Researcher: The target is an Immunity protein 63 domain-containing protein from Streptomyces: MTDRPKRAMTMREIREGLGHTVPADGIPEPTVQPTGYVVSCLPEGHDDRWTFTIQVKYAGDGLFAVRHGIRDYGTDGTWDYEPSWPEHGIDESVEWLNAHRFDHDTALRLAKQLAPTLTYRGRSVADVLAEETTRG

The starting design is a 93-residue minibinder: KIRVYLIDKDGNEIEVEDDDIEVEDGDRVRVDPENPDTGNPIEVLIEKKDDRARVRVANQNPEPVKVKIDLEINGEPLELEVEVEDHFLDIIV

Predicted structure:
């Protein structure tokens, strides 16, 4: 078995490439777990691309974080840091995680909505895409 | 007290702040240096509590970045040098 791509292949695409796999002896079909996506409005190789990227990261239990830098996006529409120490309260940590984790399709949808809204040092994604440098 | 350095492609240590960074127990300190080789952002978040520290680094570059962190835990100096190969590093020491 060769290494799988990190993400982006559907199960249908995998099956077409490998032929149909039937678990004859009670061995289930393999599953595919995407682990991360890099979401940006800037093309690969663009000098500023790294600054304007949303990451979607698998966070366990079928859920994903929507991340920019060190901050996670929340269901309340704000960005926050993951709590450092679970001893602040197990229930509090669970509540925080529940508010900052999304299923796969939702996380991707949010990342696509958020990526065009990013700014850095007063420059928006639109400013960068306009092909003009800031005025001197 | 904490000192954070970036290590450039030539091996030079570049101190992120001019002075030691003060962090109180249970509080967070964030520094947002630029990668010395590319100028793109690197975010470093450090939180110290009791006898532990948590260090998170977000590297918004495709290439790895090396970070050196000098800190003090329970009065004892600790030096960490890590390479952030993926976008994100999160460690507890």
């Amino acid at each position: 078995m060769t290494d799988r791509p990190k993400r982006a292949m559907t199960m249908r695409e995998i099956r077409e490439g490998l032929g149909h796999t039937v678990p004859a002896d009670g061995i289930p079909e393999p599953t595919v777990q995407p682990t991360g996506y890099v979401v940006s409005c800037l093309p690969e190789g663009h000098d500023d691309r790294w600054t304007f990227t949303i990451q979607v990261k698998y966070a366990g239990d079928g859920l994903f974080a929507v991340r920019h830098g060190i901050r996670d996006y929340g269901t309340d529409g704000t960005w926050d840091y993951e709590p450092s120490w679970p001893e602040h309260g197990i229930d509090e940590s669970v509540e925080w995680l529940n508010a900052h984790r999304f299923d796969h399709d939702t996380a991707l949808r949010l990342a696509k909505q958020l990526a065009p809204t990013l700014t850095y040092r007063g420059r928006s994604v639109a400013d960068v895409l306009a092909e003009e440098t800031t005025r001197g | 007290k904490i000192r954070v350095y970036l290590i450039d492609k030539d091996g030079n240590e570049i101190e992120v702040e001019d002075d030691d960074i003060e962090v109180e127990d249970g509080d967070r300190v964030r520094v947002d240096p630029e990668n010395p080789d590319t100028g793109n952002p690197i975010e470093v978040l450090i939180e110290k509590k009791d006898d532990r520290a948590r260090v998170r680094v977000a590297n918004q570059n495709p290439e790895p970045v090396k970070v050196k962190i000098d800190l003090e835990i329970n009065g004892e100096p600790l030096e960490l040098e890590v390479e952030v190969e993926d976008h994100f590093l999160d460690i507890i020491v």

How does it sit?

Modeller: Its strands lie against target loops. Binder E43, L45, A58 and F88 gather around target I70, while binder E47, R54 and R56 hydrogen-bond to the target's E82 to W85 stretch. Binder Q60 and P62 rest on target W50, in a helix. All structures and outcomes here are computational predictions of the interface, not measurements.

Researcher: What about the binder swaps K1G and P62Q?

Modeller: K1 has no lasting contact, and P62 lies against target W50. Predicted binding is improved, making this the baseline. Q62 meets target G45 and hydrogen-bonds to the H46 backbone. That polar contact probably helps, since G1 stays unengaged, but neither swap is isolated.

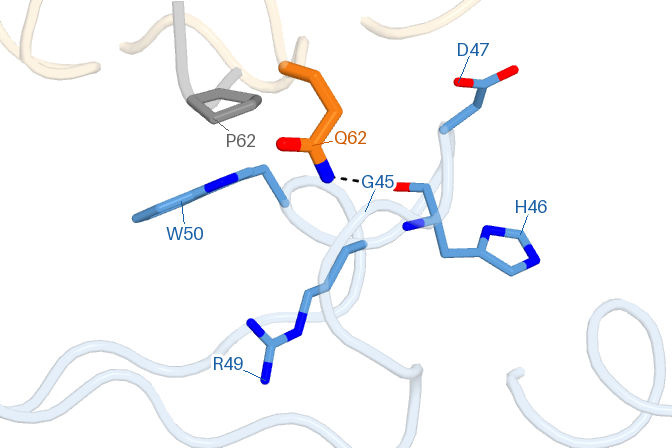
Binder P62Q near target G45, H46 and W50, with the old side chain gray, the new one orange and target residues blue. These views use one predicted model apiece and draw its polar contacts as dashes; some don't hold up in repeat predictions, and the text doesn't count them.

Researcher: And R52A with R54F?

Modeller: Both arginines touch target W85, and R54 also bonds to the backbone of target P83 and S84. The calculation strongly disfavors this variant. A52 loses contact, while F54 lies against target S84 and W85 without hydrogen bonds. Packing alone seems a poor substitute along this exposed backbone.

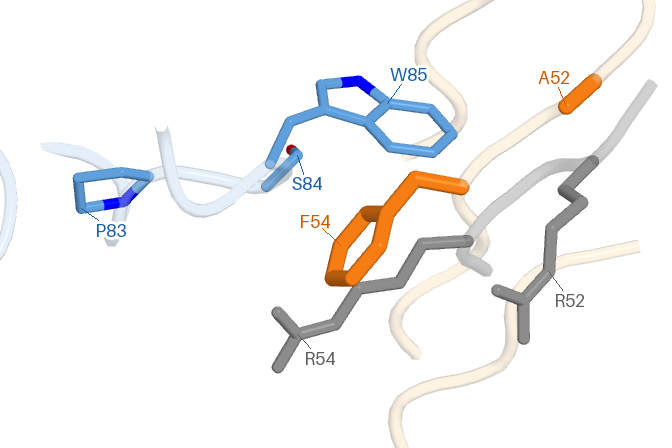
Binder R54F and R52A beside target P83, S84 and W85.

Researcher: How do E43Y and H87L fare?

Modeller: E43 hydrogen-bonds to the target's I70 backbone, and H87 to its W50. The pair is expected to reduce affinity. Y43 rests on target G69 and I70, and L87 on target W50 and Q55. Both hydrogen bonds disappear, which may be the cost.

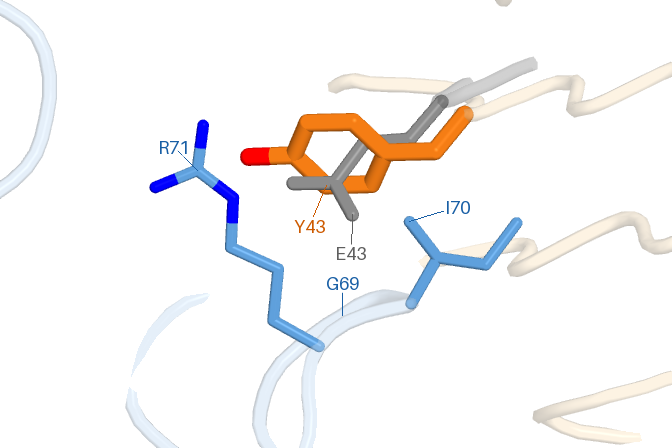
Binder E43Y with target G69, I70 and R71.

Researcher: What happens with R28F and Q60E?

Modeller: R28 grazes target Y81. Q60 contacts target W50 and T51, its backbone bonding to the latter. The variant is predicted to be severely damaging. No reliable bound arrangement emerges, so there are no new contacts to explain why.

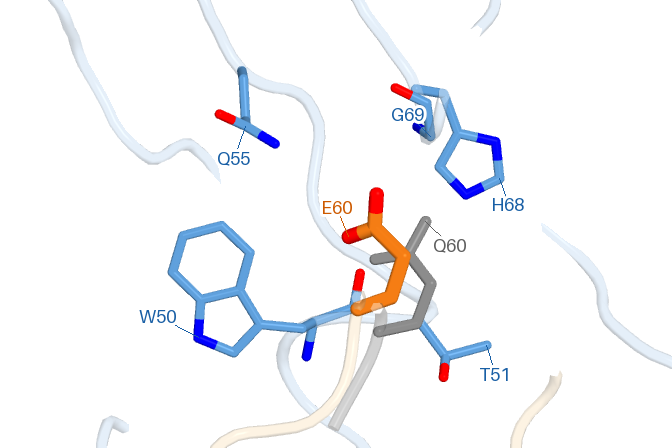
Binder Q60E, laid onto the earlier design's pose, near target W50, T51 and H68.

Researcher: Suppose we combine E47H and Q62Y?

Modeller: E47 hydrogen-bonds to target S84 and touches W85, while Q62 holds the target's H46 backbone. Predicted binding is reduced. H47 bonds to the target's E82 backbone instead, and Y62 lies on target G45 and D47. The binder also shifts, losing hydrogen bonds to target Y81 and Y120, so the cost may be spread widely.

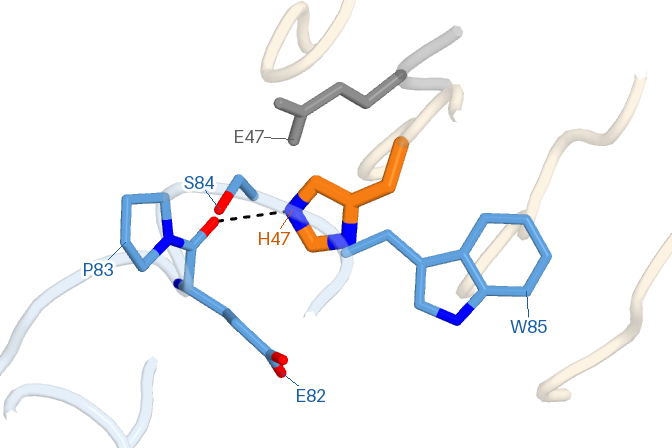
Binder E47H near target E82, S84 and W85, with the old binder laid onto the new pose.

Researcher: What about R30E and F88Y?

Modeller: Both old residues touch target I70. R30 also bonds to target Y81, but sits near the positive target R71. This variant is expected to enhance affinity and becomes the baseline. E30 forms a salt bridge with that arginine, and Y88 adds contact with target R67. Turning repulsion into attraction is the likeliest reason, though the swaps come together.

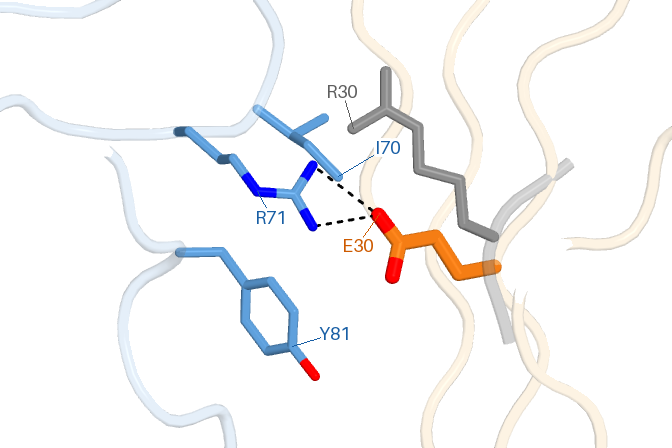
Binder R30E with target I70, R71 and Y81.

Researcher: And Q60F alone?

Modeller: Q60 still sits on target W50 and T51. The swap is predicted to be beneficial and is carried forward. F60 touches both, plus target H68, G69 and Y120. Its ring probably fills this aromatic-rich patch better than glutamine, outweighing the hydrogen bonds lost here and nearby.

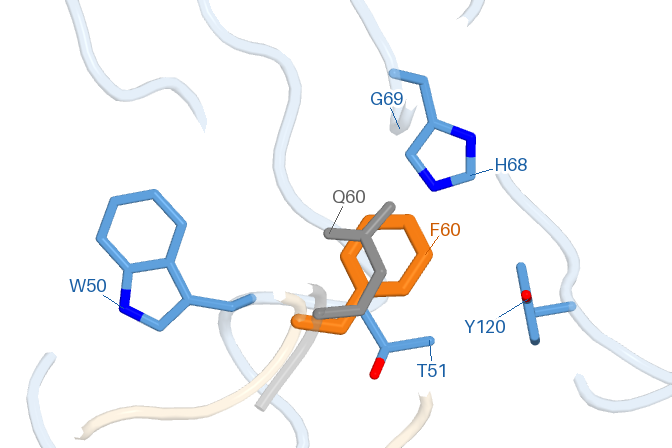
Binder Q60F among target W50, T51, H68, G69 and Y120.

Researcher: What do N35S and N40K do?

Modeller: N35 has no stable target partner, and N40 bonds to the target's D47 backbone. Predicted binding is essentially unchanged, so the baseline stays. K40 trades that bond for a salt bridge with target D48, while binder R54 loses its bond to target P83. Gains and losses may cancel.

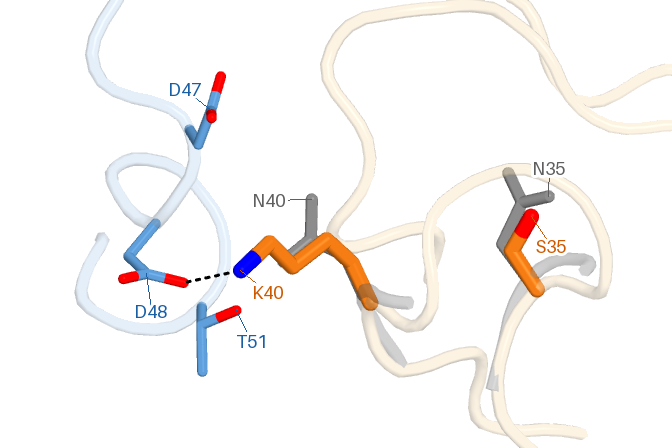
Binder N40K and N35S, with target D47, D48 and T51.

Researcher: And N35S with D70E?

Modeller: Neither binder residue engages the target consistently. The pair is predicted to be neutral. The replacements make no lasting contact either, which probably explains it.

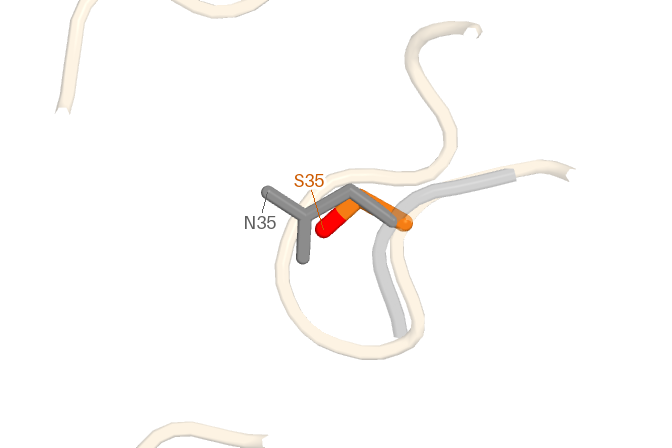
Binder N35S, with no target residue close enough to draw.

Researcher: Then N40K with D70E?

Modeller: N40 holds the target's D47 backbone, and binder D70 is unengaged. The calculation has no real preference between this and the baseline. K40 again pairs with target D48, suggesting that a salt bridge brings little when it displaces other bonds.

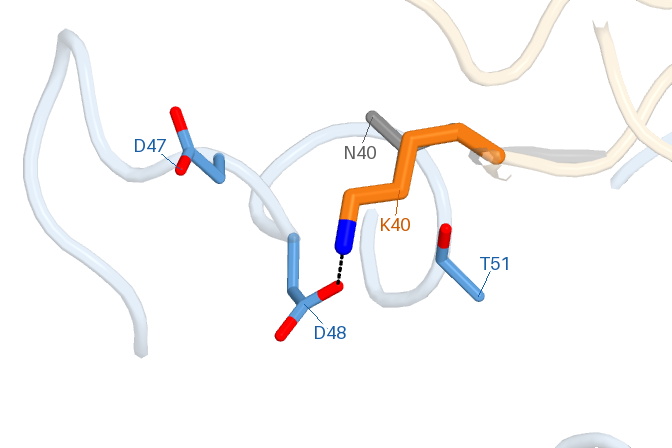
Binder N40K beside target D47, D48 and T51.

Researcher: How about R28E and P41N?

Modeller: In this baseline, R28 hydrogen-bonds to target Y81 and P41 leans on target Y120. Predicted binding is sharply reduced. Neither replacement keeps a contact, and binder D32, N40 and E43 lose hydrogen bonds too. Proline's rigidity may organize that loop, but the charge reversal could also be responsible.

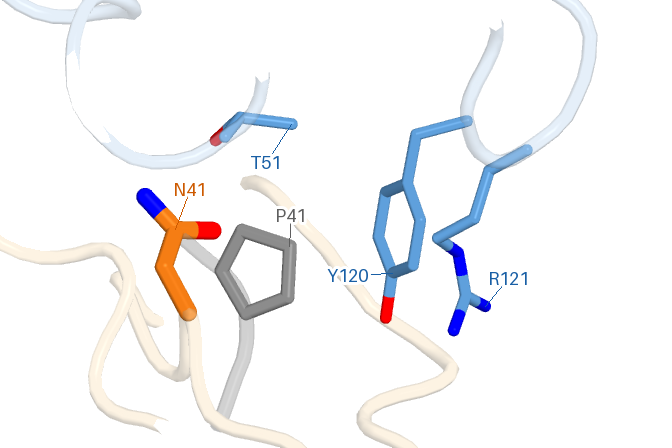
Binder P41N with target T51, Y120 and R121.

Researcher: What of D86M and Y88L?

Modeller: D86 only brushes target Q55, while Y88 lies against target R67 and I70. These swaps are predicted to be tolerated, without gain. L88 keeps those partners, so a ring seems unnecessary. M86 bonds through its backbone to target Q55 and reaches target W50 as binder H87 leaves it, perhaps an even exchange.

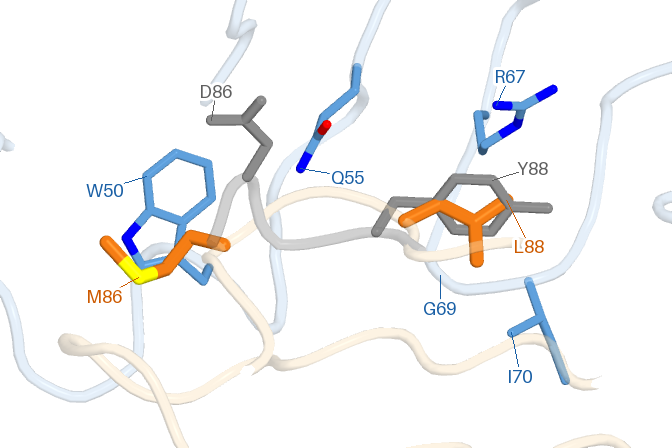
Binder Y88L and D86M near target W50, Q55, R67 and I70.

Researcher: And L6V with Q62K?

Modeller: L6 has no regular target contact, and Q62 now only skims target G45, H46 and W50. Expected affinity stays about level. V6 remains unengaged, while K62 bonds to the target's G45 backbone and forms a salt bridge with its D47. Competition from water may limit their value.

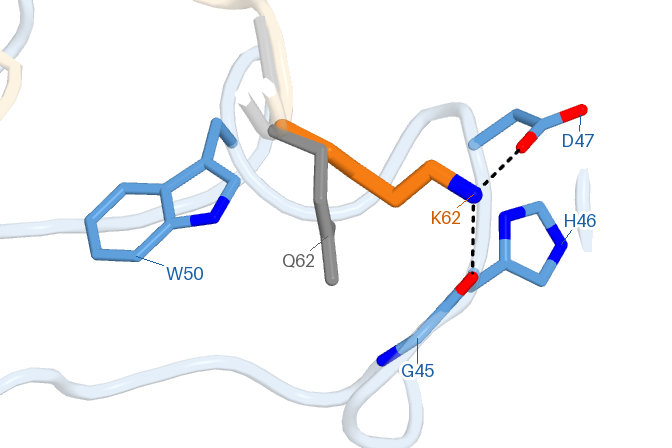
Binder Q62K beside target G45, H46, D47 and W50.

Researcher: What follows from R52Q and Y88H?

Modeller: R52 touches target W85, and Y88 spans target R67 and I70. This variant is predicted to be neutral. Q52 scarcely reaches the tryptophan, and H88 keeps only target R67, so the lost packing appears dispensable. It also hints that R54F was the costlier swap beside R52A.

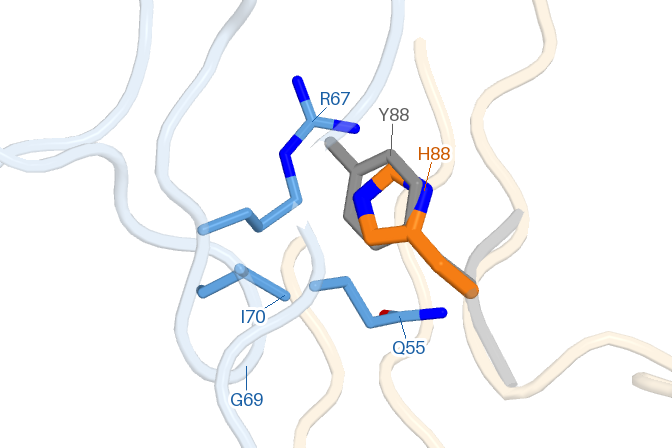
Binder Y88H with target Q55, R67 and I70.

Researcher: How about A53K and R56K?

Modeller: A53 grazes target W85, and R56 hydrogen-bonds to target S84 and the E82 backbone. Predicted binding is about the same. K53 stays marginal, and K56 preserves those bonds, although binder R54 loses links to target E82 and P83. Another long, positive donor apparently suffices.

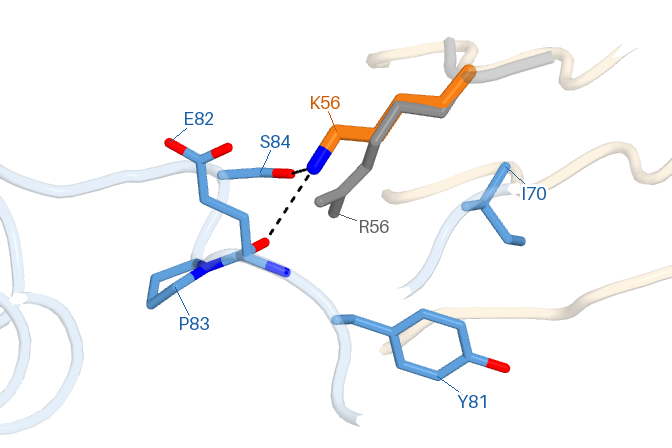
Binder R56K near target E82, P83 and S84.

Researcher: And E43M with N61V?

Modeller: E43 hydrogen-bonds to target Y120 and the I70 backbone, while N61 hardly meets target W50. The pair is predicted to be highly deleterious. M43 touches target I70 but makes neither bond, V61 settles on target W50, and binder N40 and Y88 lose contacts. The missing hydrogen bonds may matter, but either swap could be at fault.

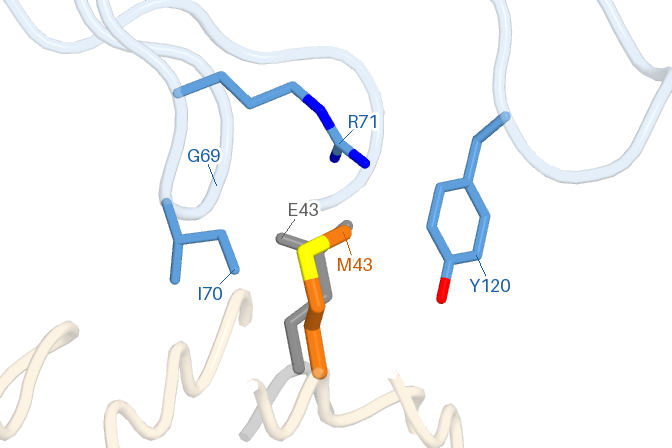
Binder E43M with target G69, I70, R71 and Y120.

Researcher: What does N61F do by itself?

Modeller: N61 has just that glancing contact with target W50. The swap is expected to reduce affinity greatly. F61 finds no stable partner, binder F60 loses target H68, and binder N59 and Q62 pick up target W50 and R49, respectively. Direct contacts at position 61 don't explain the drop. Asparagine may support the loop shape that seats F60, which would also fit the N61V variant.

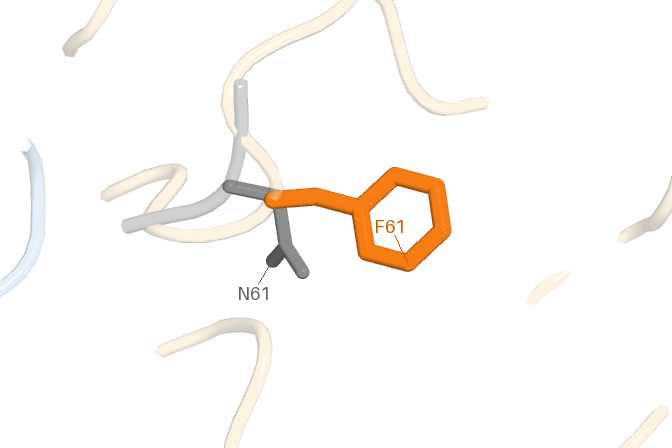
Binder N61F, with no target residue near enough to draw.

Researcher: Which design comes out best overall?

Modeller: The one carrying K1G, R30E, Q60F, P62Q and F88Y: GIRVYLIDKDGNEIEVEDDDIEVEDGDRVEVDPENPDTGNPIEVLIEKKDDRARVRVANFNQEPVKVKIDLEINGEPLELEVEVEDHYLDIIV

Its predicted binding is greatly improved over the start, and its interface is modelled with confidence.

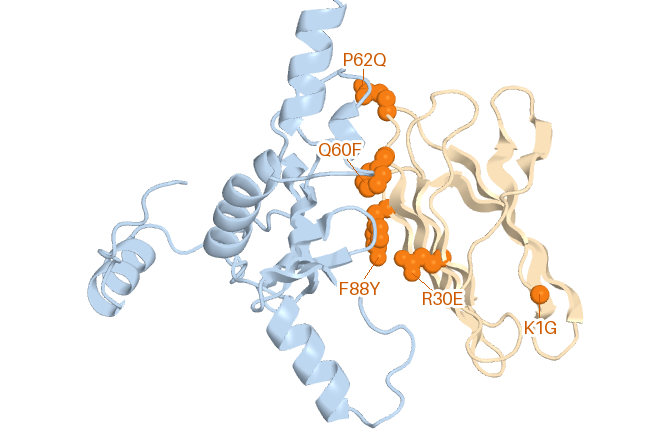
The whole final complex, target pale blue and binder pale orange, with side chains that differ from the start as orange spheres.

Researcher: So what does this target want from a binder?

Modeller: The predictions favor an aromatic ring at binder position 60, against target W50, T51, H68, G69 and Y120. That is the only gain traced to a single swap. They also favor an acid at 30 facing target R71, and probably a flexible polar residue at 62.

They favor keeping the binder's hydrogen bonds to the target backbone: glutamate at 43 for target I70, arginine at 54 for target P83 and S84, and arginine or lysine at 56 for target E82. Binder R28, P41 and E47 also look worth keeping, against target Y81, Y120 and S84, respectively, though all this rests on paired swaps. Binder position 88 accepts tyrosine, leucine or histidine against target R67.

The calculation disfavors putting a hydrophobic residue in place of binder N61, despite its slight contact, and disfavors variants that trade the bonds at 43 or 54 for packing alone. Lysines reaching toward target D47 or D48 bring no predicted advantage.